# Reading a minibinder interface through its substitutions

The target, the metal-binding domain-containing protein annotated as a mycothiol-dependent maleylpyruvate isomerase in Actinomycetota: MSDVLYHYQRVSEGFGSRLLALKPGQLSLPTPCSDWDVRNLVVHVIDTHWRVASMPEREADPAGDLMSQWSDATAAVQTALADPETSATLVGGMFGERSFASLVDSLLSADTLFHTWDLARATSQGEELDKEAVTRALAYLTPLDEAIRRPGGFGPKIDSAPGADIQTRFLNFGGRAV

The starting 68-residue minibinder: RRRRRKKELIQQLFSVLIIMLIFYDNSPKKGKGGKKYKKLYKKAKKMDKNPDKYSEEEMEEAIEEAEQ

This is the structural model for those sequences.
């Protein structure tokens, strides 16, 4: 199993476990993302994974079974990662060219980790993220700091306190107050 | 030949837009900055569904816009 596929599976399982544990009444709770309730956050994450998997015709159905849709979206990404030709395909150019596998391991995984925390915080679930995945995601994002602060993108980061743990530093990088 | 070239341009357009949409999807506080890329993404989907309705120049212009 490639390192990227292994880490994606851990990242996607983290989001999935919080999604699976949701109670129906929690879908309307506010999240740290001020424009999204829990339902909107989950739909958004599912859509992001479909877009990355090259499934532009797919859209999450907010009224449908969200866990089933999440499972379908993650399966599509895993299938793409498992295909050597697709995994090696070069994508993007705005922030430098990178393989599809690298896009998943950097931007998609980082995005999913941030939103896993948002979901957990909103629903009073365990907030601890996979430490290795967080470490990898922050390492990928750190050199892009200035480039990703475009208007409407990543908001201003929060300076971490001296000695802050890796998860706090990651969340602060993404503008989240812990 | 022309169909293959159009498919390549559409794939390039999607690649740029996916990256930009990830950035806009992550903000704790949403602004209106992502509307341009969502609009272009819908346009890319129309081009993908019916490439013959769009010229290569239109596809190249969309890519240029997405990169701004």
């Amino acid at each position: 199993m490639s390192d990227v596929l292994y880490h994606y599976q851990r990242v996607s399982e983290g989001f999935g476990s919080r999604l699976l544990a949701l109670k129906p009444g929690q879908l309307s709770l506010p999240t740290p993302c001020s424009d999204w309730d829990v339902r909107n956050l989950v739909v958004h994450v599912i859509d992001t994974h479909w877009r990355v998997a090259s499934m532009p015709e797919r859209e999450a159905d907010p009224a449908g079974d969200l866990m089933s849709q999440w499972s379908d979206a993650t399966a599509a990404v895993q299938t793409a990662l498992a295909d050597p030709e697709t995994s090696a395909t070069l994508v993007g150019g705005m922030f430098g060219e990178r393989s599809f596998a690298s896009l998943v391991d950097s931007l998609l995984s980082a995005d999913t980790l941030f939103h896993t925390w948002d979901l957990a915080r909103a629903t009073s679930q365990g907030e601890e993220l996979d430490k290795e995945a967080v470490t990898r995601a922050l390492a990928y994002l750190t050199p892009l700091d200035e480039a990703i602060r475009r208007p409407g993108g990543f908001g201003p980061k929060i300076d971490s306190a001296p000695g802050a743990d890796i998860q706090t530093r990651f969340l602060n990088f993404g503008g989240r107050a812990v | 030949r022309r169909r293959r070239r159009k498919k390549e341009l559409i794939q390039q357009l999607f690649s740029v837009l996916i990256i930009m949409l990830i950035f806009y999807d992550n903000s704790p506080k949403k602004g209106k900055g992502g509307k341009k890329y969502k609009k272009l993404y819908k346009k890319a989907k129309k081009m993908d569904k019916n490439p013959d309705k769009y010229s290569e120049e239109e596809m190249e212009e969309a890519i240029e816009e997405a990169e701004q």

The binder's first helix lies across target residues Val52, Phe95, Leu107, Asp111 and Phe154. The following loop reaches the target's Ser34 to Trp36, while the second helix faces Arg51, Pro56 and Glu57.

Every structure here is modelled, and every effect comes from a computed rating of the interface, not a measurement. Substitutions are always in the binder, and each mutant is compared with the template, the best design so far.

## Mutant 1

In which direction do Y24F and A66L push predicted binding? Sharply downward. The binder's Tyr24, which rests against target Gly152, loses its hydroxyl, and Ala66, near target Met94, grows bulkier. The mutant cannot be placed reliably, so contacts offer no explanation.

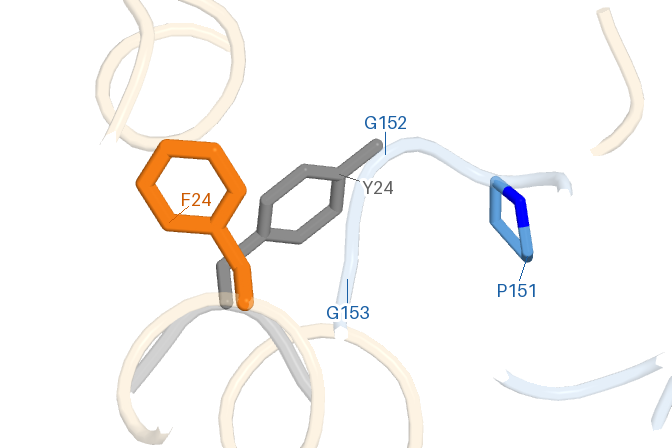
Y24F beside target Pro151, Gly152 and Gly153, with the old side chain gray, the new one orange and target residues blue. Each close-up shows one of several predicted models, with close polar atoms joined by dashes; the discussion ignores those that don't recur across predictions.

## Mutant 2

Where does the mutant with I22L, N26A and Y41N stand in predicted binding? Behind the template. Alanine cannot make Asn26's side-chain hydrogen bonds to target Asp111 and Arg176. Leu22 trades target Thr48 for Leu108, and Asn41 hardly reaches target Arg51. Any of these could contribute.

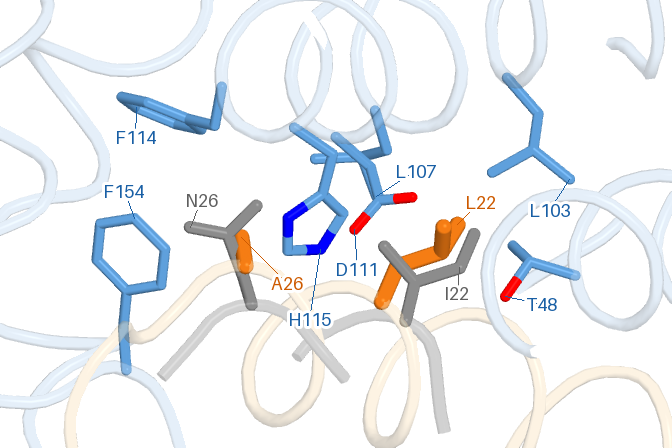
N26A and I22L among target Thr48, Leu107, Asp111, Phe114 and Phe154.

## Mutant 3

Suppose V16E and N26S are present. Is this a poorer binder? No, it is predicted to be far better, and it becomes the template. Val16 only grazed target Met94, whereas Glu16 hydrogen-bonds to that residue's backbone and lies against Gly93. Ser26 gives up target Phe114 and the side-chain bond to Arg176 but, unlike alanine, still bonds to Asp111. A small polar group may suffice there, though the credit cannot be divided.

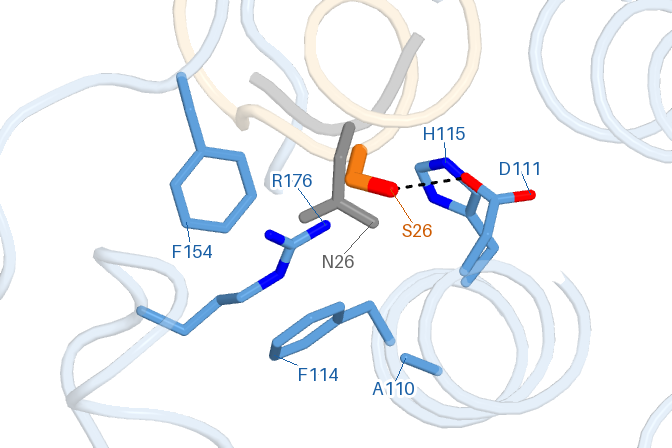
N26S with target Asp111, Phe114, Phe154 and Arg176.

## Mutant 4

What happens if we introduce D25G, K38E and K49R? Binding is expected to improve, and all three are carried forward. Gly25 loses the aspartate's salt bridge to target Arg51 and its contact with Trp36, but keeps the backbone hydrogen bond to His115. On the second helix, Glu38 now pairs with Arg51, and Arg49 reaches target Glu57 where lysine had no steady partner. These complementary charges may outweigh the loss.

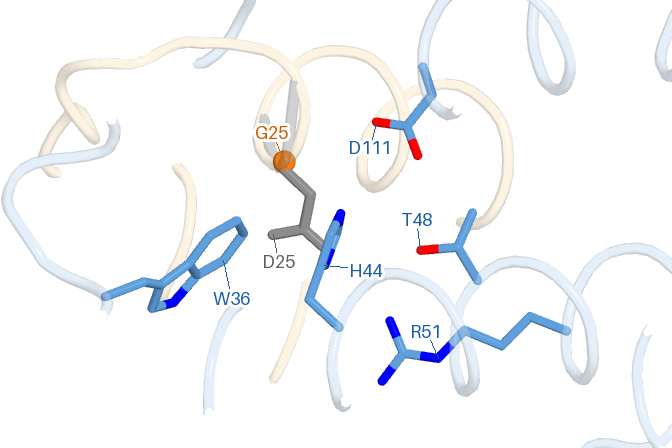
D25G near target Trp36, His44 and Arg51.

## Mutant 5

Would a mutant carrying I18T, F23I and Y24A be preferred? Yes, it is predicted to bind better, and it is the new template. Thr18 adds target Val52 to its contact with Arg51. Ile23 keeps target Phe95 and Ile148, leaves Leu107 and gains Gly153 and Phe154, suggesting that an aliphatic side chain suits this hydrophobic patch. Ala24, like the tyrosine, only skims the target. The gain comes even though the binder's Glu38 loses its salt bridge.

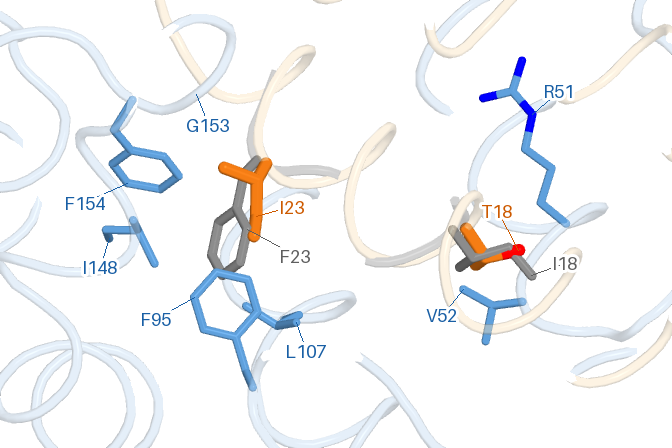
F23I and I18T with target Arg51, Val52, Phe95, Ile148 and Phe154.

## Mutant 6

Can Q11K and K30L be regarded as beneficial? No, they are inconsequential in the prediction, so the template stays. Position 11 has no lasting contact either way. Leu30 lets go of target Trp36 but adds a backbone hydrogen bond to Asp35, perhaps an even trade.

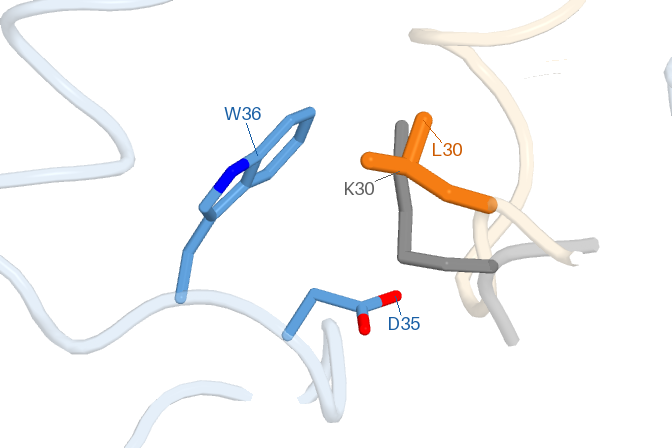
K30L beside target Asp35 and Trp36.

## Mutant 7

Which way do Y37N, K45P and E67T move computed binding? Steeply down, with no dependable placement of the binder. In the template, Tyr37 brushes target Pro151 and Gly152, Lys45 pairs with target Glu59, and Glu67's backbone bonds to target Arg150. Proline removes the charge at 45 and may disrupt the second helix, but its effect is not isolated.

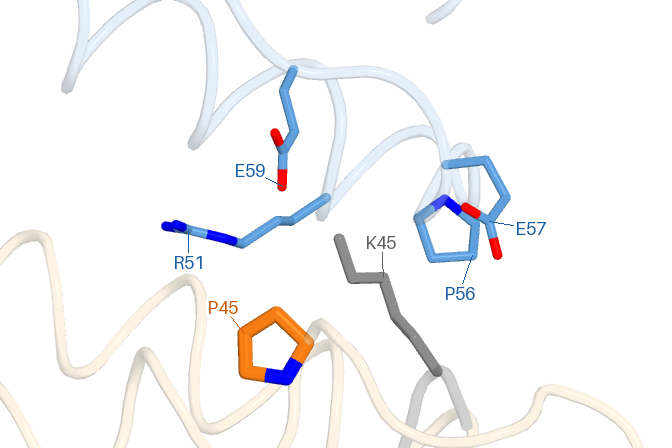
K45P, laid onto the template's pose, near target Pro56, Glu57 and Glu59.

## Mutant 8

How does the mutant with P28F and R49Y rank for predicted binding? Far behind the template, and its position on the target is uncertain. The binder's Pro28 had nestled against target Gly175 and Arg176 while bonding backbone to backbone with Ser34. Phenylalanine may unsettle that loop, and tyrosine cannot replace Arg49's salt bridge to target Glu57.

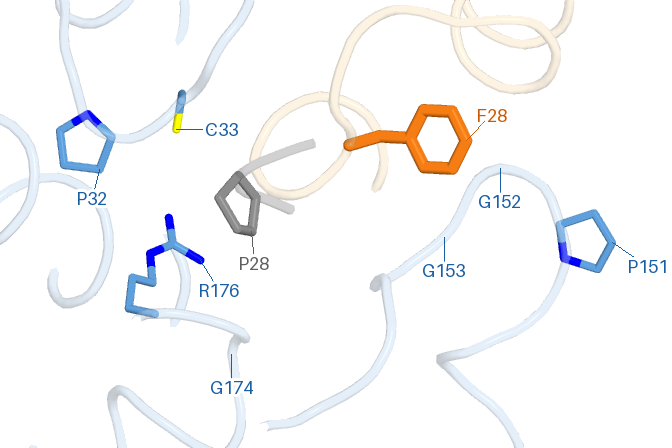
P28F, laid onto the template's pose, near target Pro32, Cys33, Gly174 and Arg176.

## Mutant 9

Do R1S and E38L make a poorer binder? No, it is modelled as about equally good, and neither is kept. Neither position holds a steady target contact before or after, which suggests that Glu38's charge is dispensable in this template.

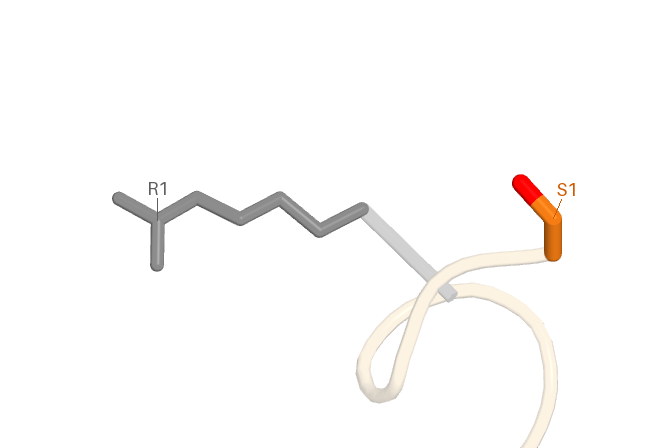
R1S, with the old binder laid onto the new pose and no target residue close enough to draw.

## Mutant 10

Suppose we introduce I19Y and Y41M. What happens to binding? It is predicted to weaken. Tyr19 keeps the isoleucine's target partners, Phe95 and Leu107, spreads to Gly93, Met94 and Leu103, and hydrogen-bonds to Val91's backbone. Met41 still meets target Arg51 and Pro56. However, the binder's Met20, Ile22 and Lys45 lose contacts, so the bulkier ring may displace its neighbours. More contact at one position need not improve the whole.

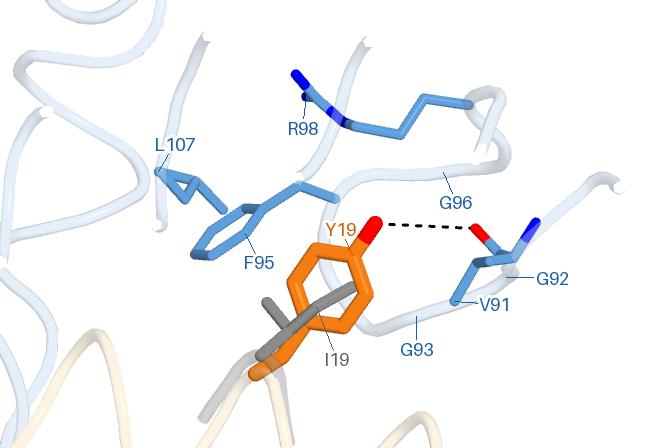
I19Y among target Val91, Gly93, Phe95 and Leu107.

## Mutant 11

Is the mutant with I19L and I23L preferable? No, neither it nor the template is predicted to bind better, and the template stays. Leu23 keeps all of the isoleucine's partners, while Leu19 touches target Phe95 and Leu107 more lightly. Both sites seem to tolerate a similar-sized aliphatic residue.

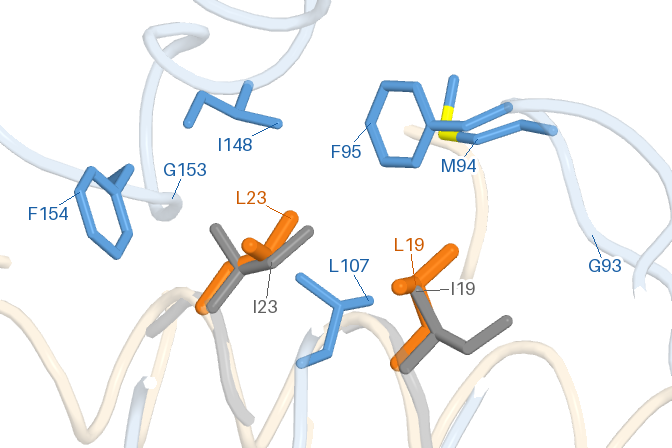
I23L and I19L with target Phe95, Leu107, Ile148 and Phe154.

## Mutant 12

Are K45E, R49W and Q68E beneficial? No, they are predicted to be strongly detrimental. The salt bridges from binder position 45 to target Glu59 and from 49 to target Glu57 both vanish, while Glu68 keeps the backbone bond to target Arg150. Losing positive charge opposite this acidic loop, and adding negative charge, is the likeliest cause.

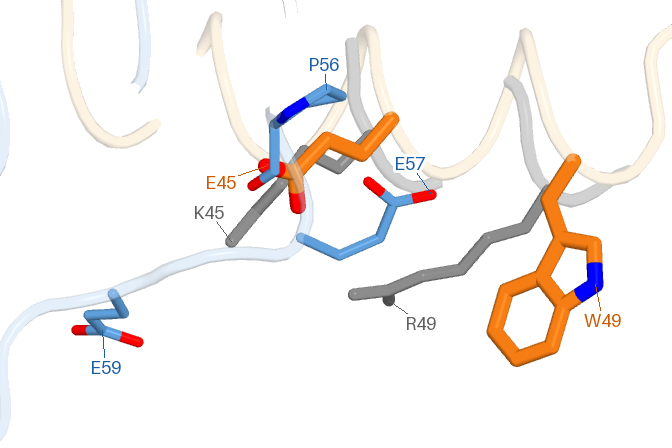
K45E and R49W facing target Pro56, Glu57 and Glu59.

## Mutant 13

In which direction do A24E and Y41D push predicted binding? Far downward. Asp41 gains a salt bridge with target Arg51 but loses the tyrosine's contact with Pro56, and the binder's Lys45 ends up near Arg51's like charge. Glu24 presses against target Gly152 with no charged partner. The new salt bridge apparently cannot offset these changes.

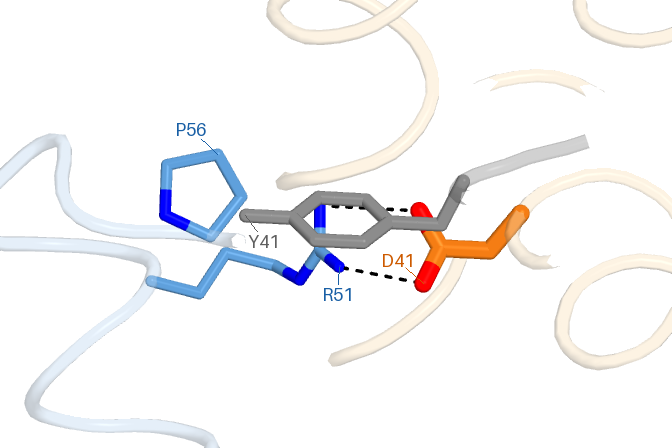
Y41D beside target Arg51 and Pro56.

## Mutant 14

Where do M20R and Y41W leave the binder? Level with the template in predicted binding, so they are not adopted. Arg20 keeps target Met94 but loses Arg150. Trp41 covers target Arg51 and Pro56 as tyrosine does, suggesting that another aromatic ring can serve.

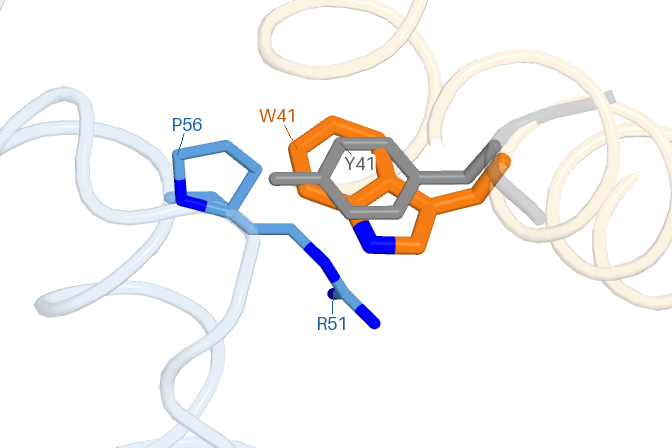
Y41W beside target Arg51 and Pro56.

## Mutant 15

With P28Y and K45M present, is this a poorer binder? Yes, according to the prediction. Tyr28 preserves the proline's contacts and adds target Pro32, but neighbouring Ser27 leaves target Phe154. Met45 touches target Pro56 and Glu57 yet cannot form a salt bridge with Glu59. Either the loop change or the missing charge could be responsible.

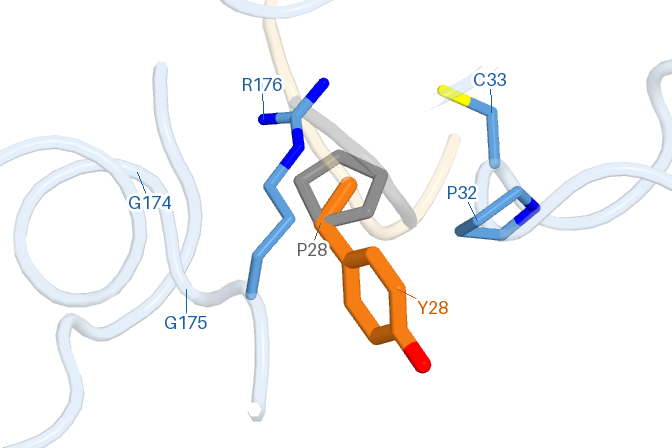
P28Y near target Pro32, Gly175 and Arg176.

## What the target wants

The best design is mutant 5, which carries V16E, I18T, F23I, Y24A, D25G, N26S, K38E and K49R and is predicted to bind far better than the start.

Its sequence: RRRRRKKELIQQLFSELTIMLIIAGSSPKKGKGGKKYEKLYKKAKKMDRNPDKYSEEEMEEAIEEAEQ

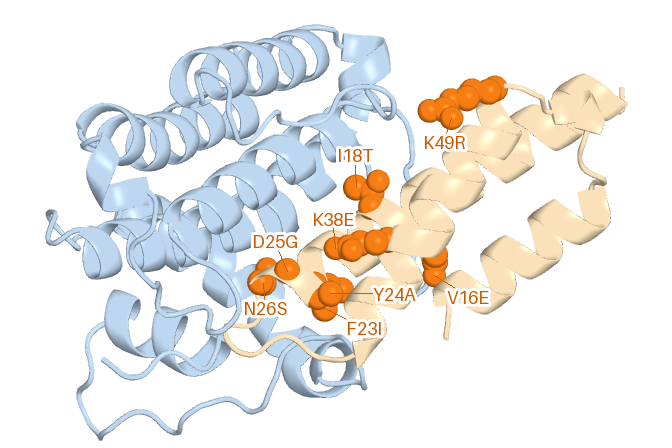
The final complex, with the target pale blue, the binder pale orange and side chains that differ from the start as orange spheres.

Because substitutions always come in groups, each positional preference is an inference. On the binder's first helix, the predictions favor medium-sized aliphatic residues at 19, 22 and 23, against the target surface formed by Phe95, Leu107, Ile148 and Phe154. Polar anchors flank them: Glu16 bonds to the target's Met94 backbone, and Ser26 to its Asp111. Small residues do well at 18, 24 and 25, and proline is favored at 28.

On the second helix, the predictions favor an aromatic ring at 41, over target Arg51 and Pro56, and positive side chains at 45 and 49, facing target Glu59 and Glu57. They argue against removing those charges, placing aromatic rings at 19 or 28, or putting a short polar residue at 41.